A phenylalanine sits one helical turn from an arginine on the face of Prp31 where this antibody Fv is modelled to bind. The target is the Nop domain of Prp31, a U4/U6 small nuclear ribonucleoprotein from Xenopus laevis. All structures and binding changes here are computational predictions, not observations.

Target: IAPNLSIIVGASTAAKIMGIAGGLTNLSKMPACNVMLLGAQRKTLTGFSSTSVLPHTGYIYHSEIVQSLPSDLHRKAARLVSAKCTLASRVDSFHENPEGKIGYDLKEEIERKFDKWQE

Starting Fv: VH: EVQLVQSGAEVKKPGESLKISCKGSGYSFTSYSIGWVRQMPGKGLEWMGIIRLSKSDIRYSPSFQGQVTISADKSITTAYLQWSSLKASDTAMYYCARGIPPLGAEYWGQGTLVTVSS VL: DIVMTQTPLSSPVTLGQPASISCRSSQSLVNKYGFTFLSWLQQRPGQPPRLLIYDVFTQGSGVPDRFSGSGAGTDFTLKISRVEAEDVGVYYCMQHLGSPHTFGGGTKVEIK

The two are predicted to dock like this:
């Protein structure tokens, strides 16, 4: 399991992004911009009309931690959360910090940035 | 907020001892490493050594082995760099940096200028 | 020790134009799990170093999109797509695979 990653985005989102990436090691090798897009809708023969989903939004964009903000901050938040998820997945892939203390630090950094954005 | 706050500038004479500090705050201090980096005037960066605080494991660059002592006091979240006998060639800016294996050195202290002159 | 060789030593650039900085390591920076331990740092005049890029291409926190990294193995590049006045400073590559950790000699970026 990925304790540090799961602390940031929750176990459900962590499982989804690890699953689509093909495992924790694969996820940990991805740039943050690619991690942000995991789970994004692909174009189909039905075109864009089949979705109320915003383009270039993946599992992290739709996670509880991002969705807790006003909608005008969602993309900015998804970038920040994805960058921290990249860090957490690297820590977890090295089997570092199994208690998740680094994950709590990273989540606290995210939340402080969120608070600052809304001042 | 993650901060590394270093002790103030020092003016010393050759042969004197010195201990400079790097206080970490806003994060789980013992989950990370603190590295020390020297920058001589007008020169580049030199890695001096690192302390992994989870294990109190200390490693030195061969160039600095025996020249300095790296230590920490976990109870006050502070890392130290120490000389028993300063030389004029120790005149430099000294930085601490917080690291974890994937990042190397994400957060840096403001630096401590050490001037050693007769 | 892993030797890090940076070129150029100085890169005077017209405002708004790209800059490219090269770094070569004396041995592969890839560990047994496939991770590459190469970072780029920026040091603005009178300031401490700042992490720009880690893992060859991953931007650090708060780093503008105009900074990008590329490369593999022993050859790495930092690019600034459109140099701004605030980008003046010295850029260092750093390896943290081997002990001791080592830096390139630095590249000074300045506006001409």

Numbering is sequential along each chain. Binder residues are marked heavy or light, and all others, including that Phe94 and Arg90, belong to the target.

In round 1, introducing light F57S is predicted to leave affinity about unchanged, so it is not kept. Light Phe57, in CDR-L2, rests against Pro31. The serine variant cannot be placed reliably, so contacts do not explain the tolerance.

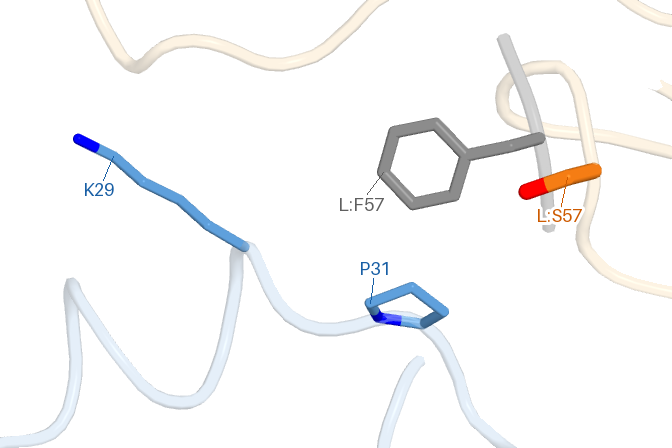
Light F57S near Lys29 and Pro31, with the old side chain gray, the new one orange and target residues blue. These views use one predicted model apiece and draw its polar contacts as dashes; the text counts only contacts that most of the models share.

With heavy S31Q in round 2, the binder is expected to bind less tightly. Heavy Ser31, in CDR-H1, lies against Ile102. Glutamine may be too long here, though its placement is uncertain. Serine stays.

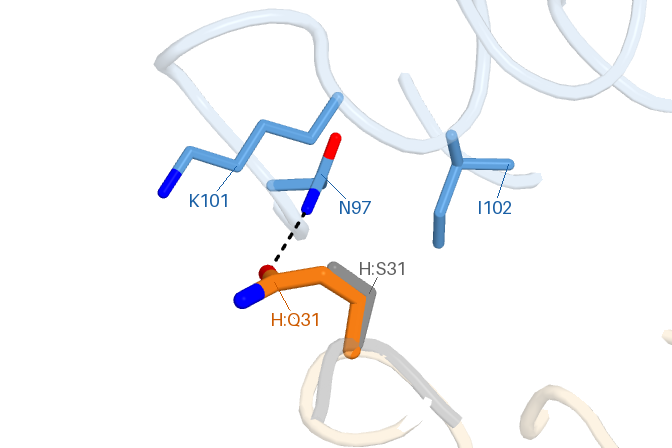
Heavy S31Q with Asn97, Lys101 and Ile102.

Swapped into the running best in round 3, heavy P102V + heavy E106I + light F35D impairs predicted binding and is dropped. In CDR-H3, heavy Pro102 contacts Arg90, Val91 and Phe94, while heavy Glu106 lies near Glu109. Light Phe35, in CDR-L1, covers Ser28, Lys29, Arg90 and Phe94. Losing that ring could be costly, but the new structure is uncertain and no single mutation can be blamed.

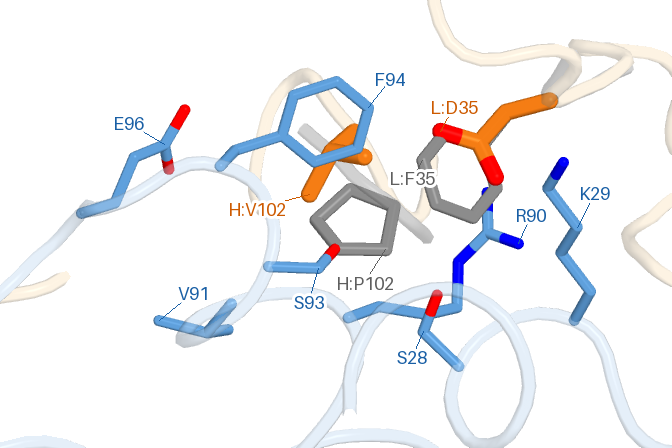
Light F35D and heavy P102V with target residues including Lys29, Arg90 and Phe94.

In round 4, heavy E106D is predicted to be favorable for binding and enters the running best. The glutamate sits close to the similarly negative Glu109, whereas the shorter aspartate makes no lasting target contact, which probably eases repulsion. Heavy Ser28 also picks up Lys101.

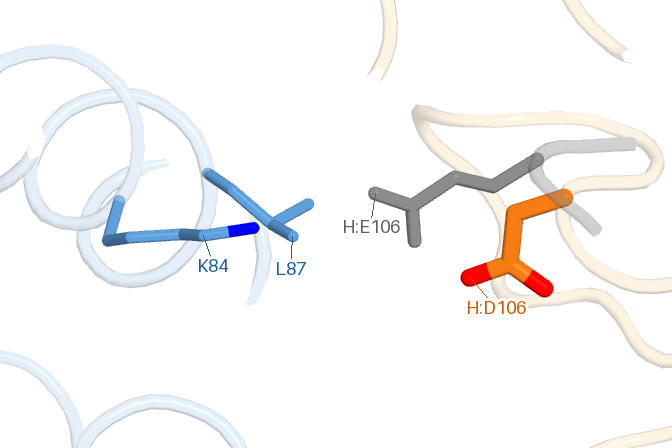
Heavy E106D with Lys84 and Leu87.

Introducing heavy R52N in round 5 leaves computed affinity much the same. CDR-H2 loses its salt bridge to Glu96, the binder shifts, and heavy Ile100 and heavy Pro102 come off Leu87. The bridge appears dispensable, but with nothing gained the arginine stays.

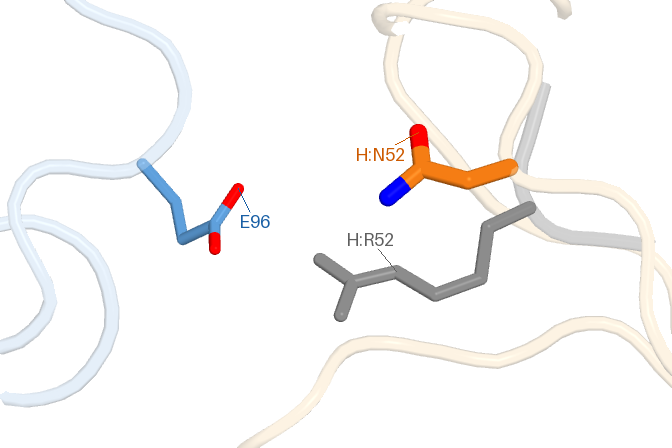
Heavy R52N with Glu96.

With heavy L103I in round 6, the binder is expected to bind about as tightly, and leucine is retained. Both isomers lean on Leu87 from CDR-H3. Heavy Pro102 gains Phe94 while heavy Ile100 loses Leu87 and CDR-H1 sheds contacts, changes that may offset one another.

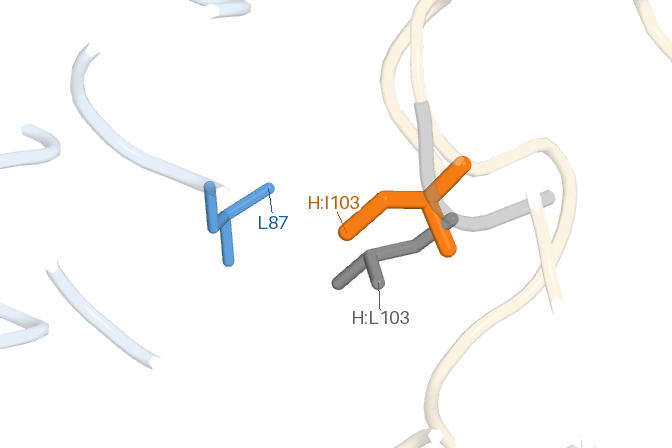
Heavy L103I with Leu87.

Swapped in for round 7, heavy P101L + heavy P102A + light T58L greatly boosts predicted binding and gives a new running best. Heavy Pro101 rests on Glu96, whereas leucine lies against Phe94 and hydrogen-bonds to Glu96 through its backbone. Heavy Pro102 touches Leu87 and Arg90, whereas alanine nestles against Arg90, Val91 and Phe94, with backbone hydrogen bonds to Arg90 and Glu96. Proline lacks an amide hydrogen, so replacing it plausibly lets the loop donate bonds to the carboxylate. In CDR-L2, light Leu58 reaches Pro31, where threonine has no stable partner. The credit belongs to the combination.

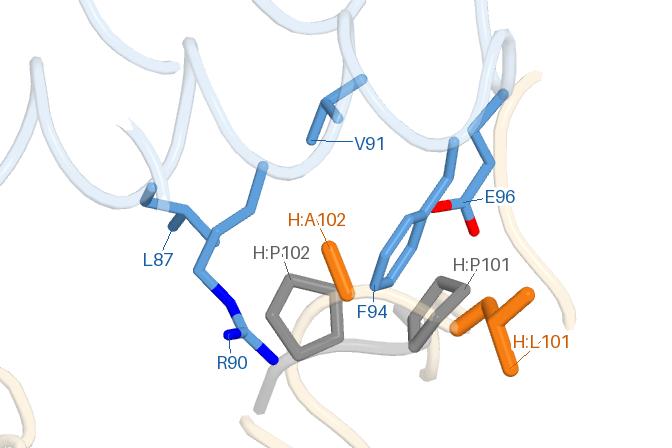
Heavy P101L and heavy P102A with Leu87, Arg90, Val91, Phe94 and Glu96.

In round 8, heavy L101K is modelled as roughly neutral for binding and is not adopted. Lysine preserves both the Phe94 contact and the backbone bond to Glu96, suggesting that its aliphatic stem can stand in for leucine.

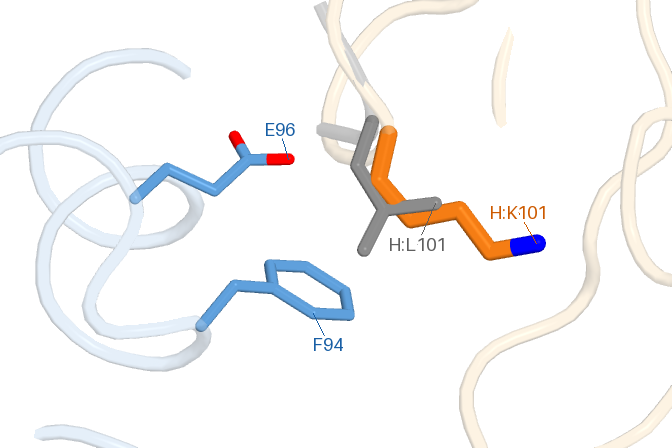
Heavy L101K with Phe94 and Glu96.

Introducing heavy S31V + light F35H + light F57Y in round 9 decreases predicted affinity, and the set is discarded. Heavy Val31 touches Asn97, Lys101 and Ile102 but lacks serine's hydrogen bond to Asn97. Light His35 keeps Lys29 and Phe94 and bonds to Ser93, but gives up Thr25, Ser28 and Arg90. Light Tyr57 stays on Pro31 and adds a bond to the Lys29 backbone. Heavy Leu101 also leaves Phe94. Lost packing may outweigh the new hydrogen bonds, though the mutations' effects are not separated.

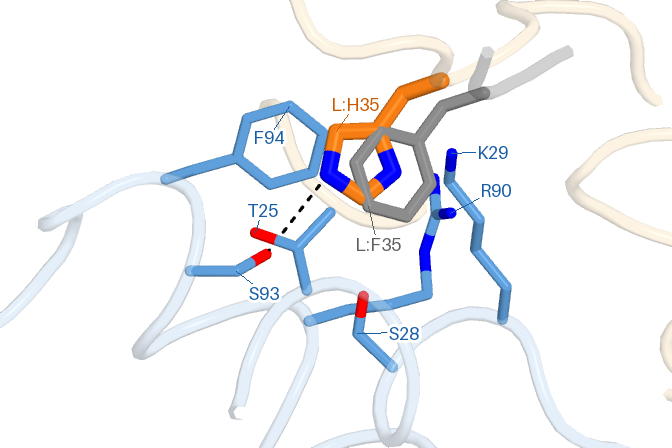
Light F35H with Thr25, Ser28, Lys29, Arg90, Ser93 and Phe94.

With light Y33K in round 10, the binder is expected to bind more tightly, and the mutation is carried forward. This CDR-L1 position keeps its backbone bond to Lys29, and lysine adds a hydrogen bond to the Ser93 backbone. A flexible chain ending in an amine suits an exposed carbonyl, which may explain the gain. Heavy Tyr107 also bonds to Glu109.

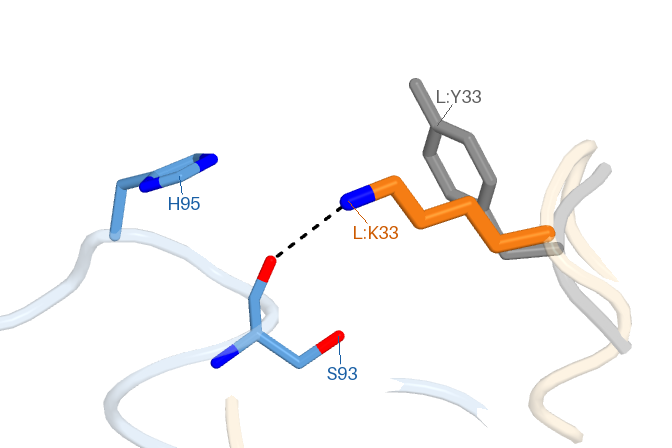
Light Y33K with Ser93 and His95.

Swapped into the running best in round 11, heavy L103A slightly boosts modelled binding and is kept. Alanine only grazes Leu87, but heavy Ile100 and the framework residue light Tyr54 now meet it, and light Leu58 reaches Thr86. The smaller side chain seems to let its neighbors settle closer.

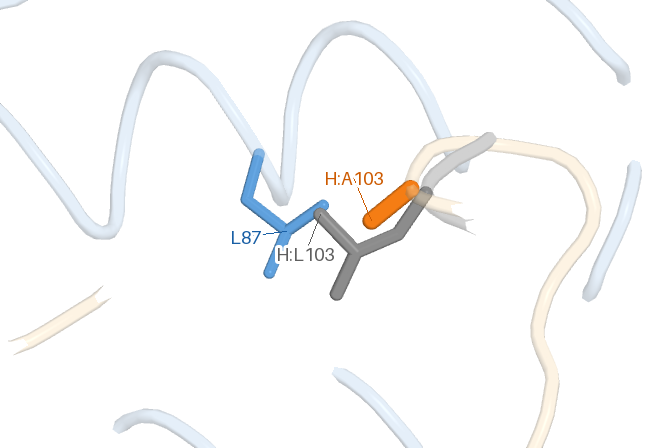
Heavy L103A with Leu87.

In round 12, light L58D is predicted to be strongly unfavorable for binding, so leucine stays. Leucine lies across Pro31, Thr86 and Arg90. Aspartate keeps Pro31, bonds to the Ala32 backbone and forms a salt bridge with Arg90, yet heavy Leu101 loses its backbone bond to Glu96, and heavy Ala102 loses its bond to Arg90 and its contact with Val91. Light Asp55 already pairs with Arg90, so another carboxylate may be costly to bury and may unsettle CDR-H3.

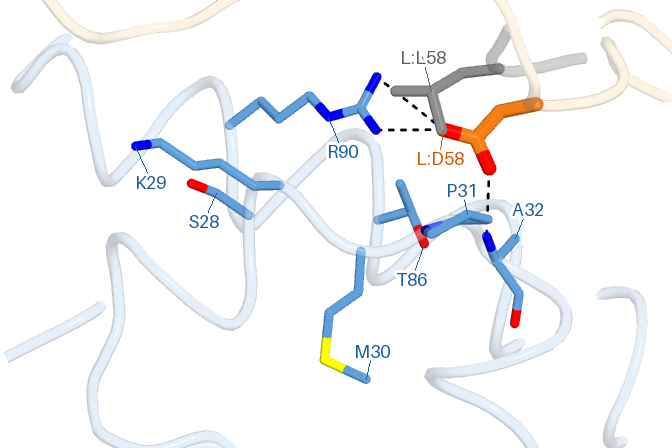
Light L58D with target residues including Pro31, Ala32, Thr86 and Arg90.

Introducing heavy L101P in round 13 lowers computed affinity and is rejected. The restored proline touches Glu96 without the backbone bond or the Phe94 contact, and heavy Ala102 no longer packs against Arg90 and Val91. Since lysine is tolerated here, a free backbone amide probably matters more than leucine itself.

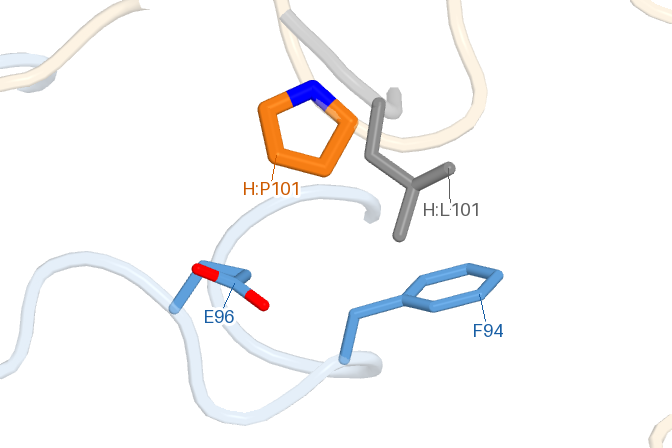
Heavy L101P with Phe94 and Glu96.

With heavy S31A in round 14, binding is expected to be about as tight, and the running best stands. Alanine trades serine's Asn97 bond and Ile102 contact for a contact with Lys101. New bonds from heavy Ser28 to Asp105 and light Ser61 to Lys84 may compensate.

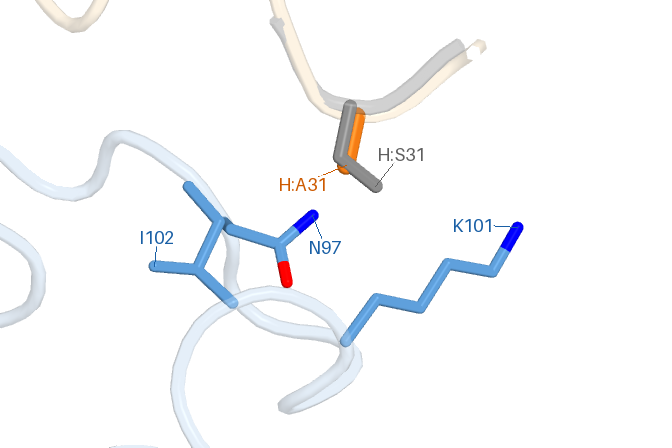
Heavy S31A with Asn97, Lys101 and Ile102.

Swapped in alone for round 15, heavy S31V does not appreciably alter predicted binding and is left out. Like alanine, valine exchanges Asn97 and Ile102 for Lys101. This points toward the light mutations as the cause of the loss in round 9, although the background has since changed.

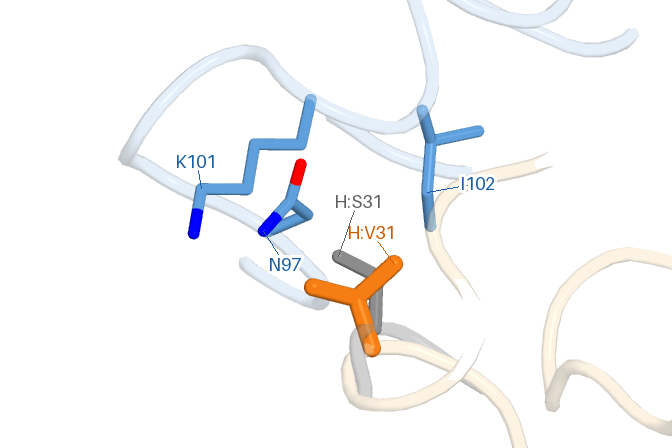
Heavy S31V with Asn97, Lys101 and Ile102.

In round 16, heavy A102D is computed to be about neutral for binding, and alanine remains. Aspartate holds none of alanine's contacts with Arg90, Val91, Phe94 or Glu96. Salt bridges appear from heavy Lys55 to Glu96 and heavy Arg98 to Glu109 and may make up the difference, but the local contacts do not explain the result.

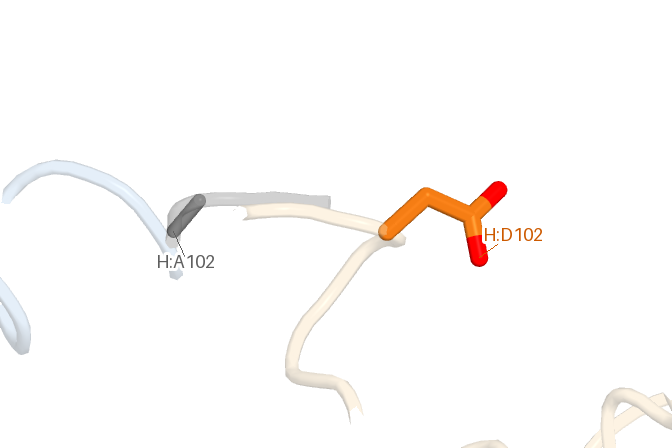
Heavy A102D, with the old binder laid onto the new pose and no target residue close enough to draw.

Introducing heavy Y32E in round 17 sharply decreases predicted affinity, and it is dropped. Heavy Tyr32, in CDR-H1, lies against Ile102 and Asp105 and hydrogen-bonds to the latter. Glutamate presumably forfeits that packing and brings a negative charge toward Asp105, though the variant has no dependable structure to confirm it.

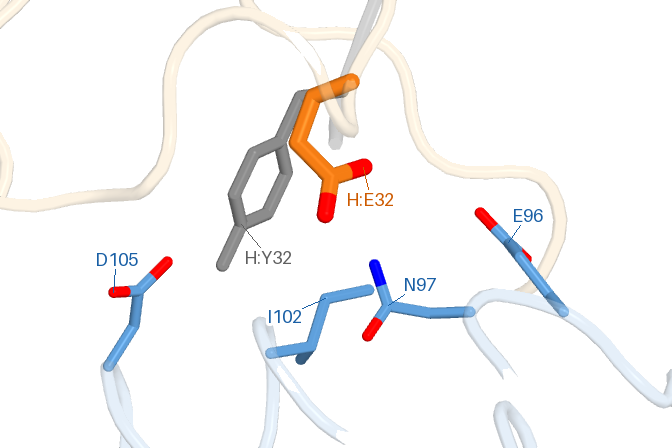
Heavy Y32E with Glu96, Asn97, Ile102 and Asp105.

The overall best is the design from round 11, predicted to bind far better than the start. It carries heavy P101L + P102A + L103A + E106D and light Y33K + T58L.

Final Fv: VH: EVQLVQSGAEVKKPGESLKISCKGSGYSFTSYSIGWVRQMPGKGLEWMGIIRLSKSDIRYSPSFQGQVTISADKSITTAYLQWSSLKASDTAMYYCARGILAAGADYWGQGTLVTVSS VL: DIVMTQTPLSSPVTLGQPASISCRSSQSLVNKKGFTFLSWLQQRPGQPPRLLIYDVFLQGSGVPDRFSGSGAGTDFTLKISRVEAEDVGVYYCMQHLGSPHTFGGGTKVEIK

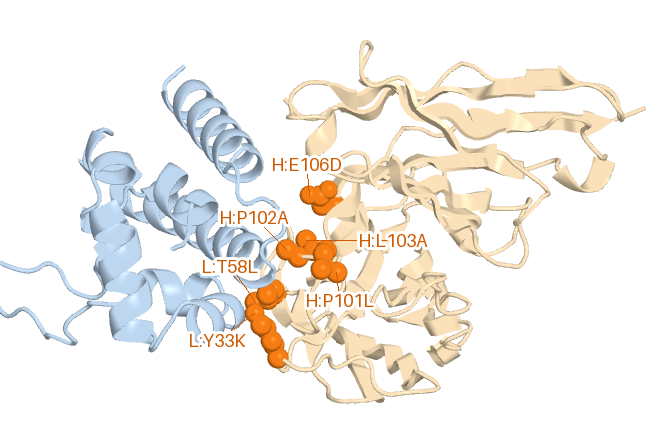
The final complex, with the target pale blue, the binder pale orange and side chains that differ from the start as orange spheres.

The predictions favor a binder that surrounds Arg90 and Phe94 and offers CDR-H3 backbone amides to Glu96. Heavy 101 takes leucine or lysine in preference to proline. Alanine fits closely at heavy 102, although aspartate is tolerated, and has a slight edge at heavy 103. Around this core, the favored design has tyrosine at heavy 32 against Ile102 and Asp105, lysine at light 33 reaching Ser93, and hydrophobic leucine at light 58 beside Pro31. Phenylalanine at light 35 looks worth keeping, though it is only ever changed in combination. Heavy 52 and light 57 appear more forgiving, as does heavy 31 if its side chain stays small. The predictions argue against acids at heavy 32 and light 58, even where a salt bridge forms, and against a glutamate at heavy 106 that reaches toward Glu109.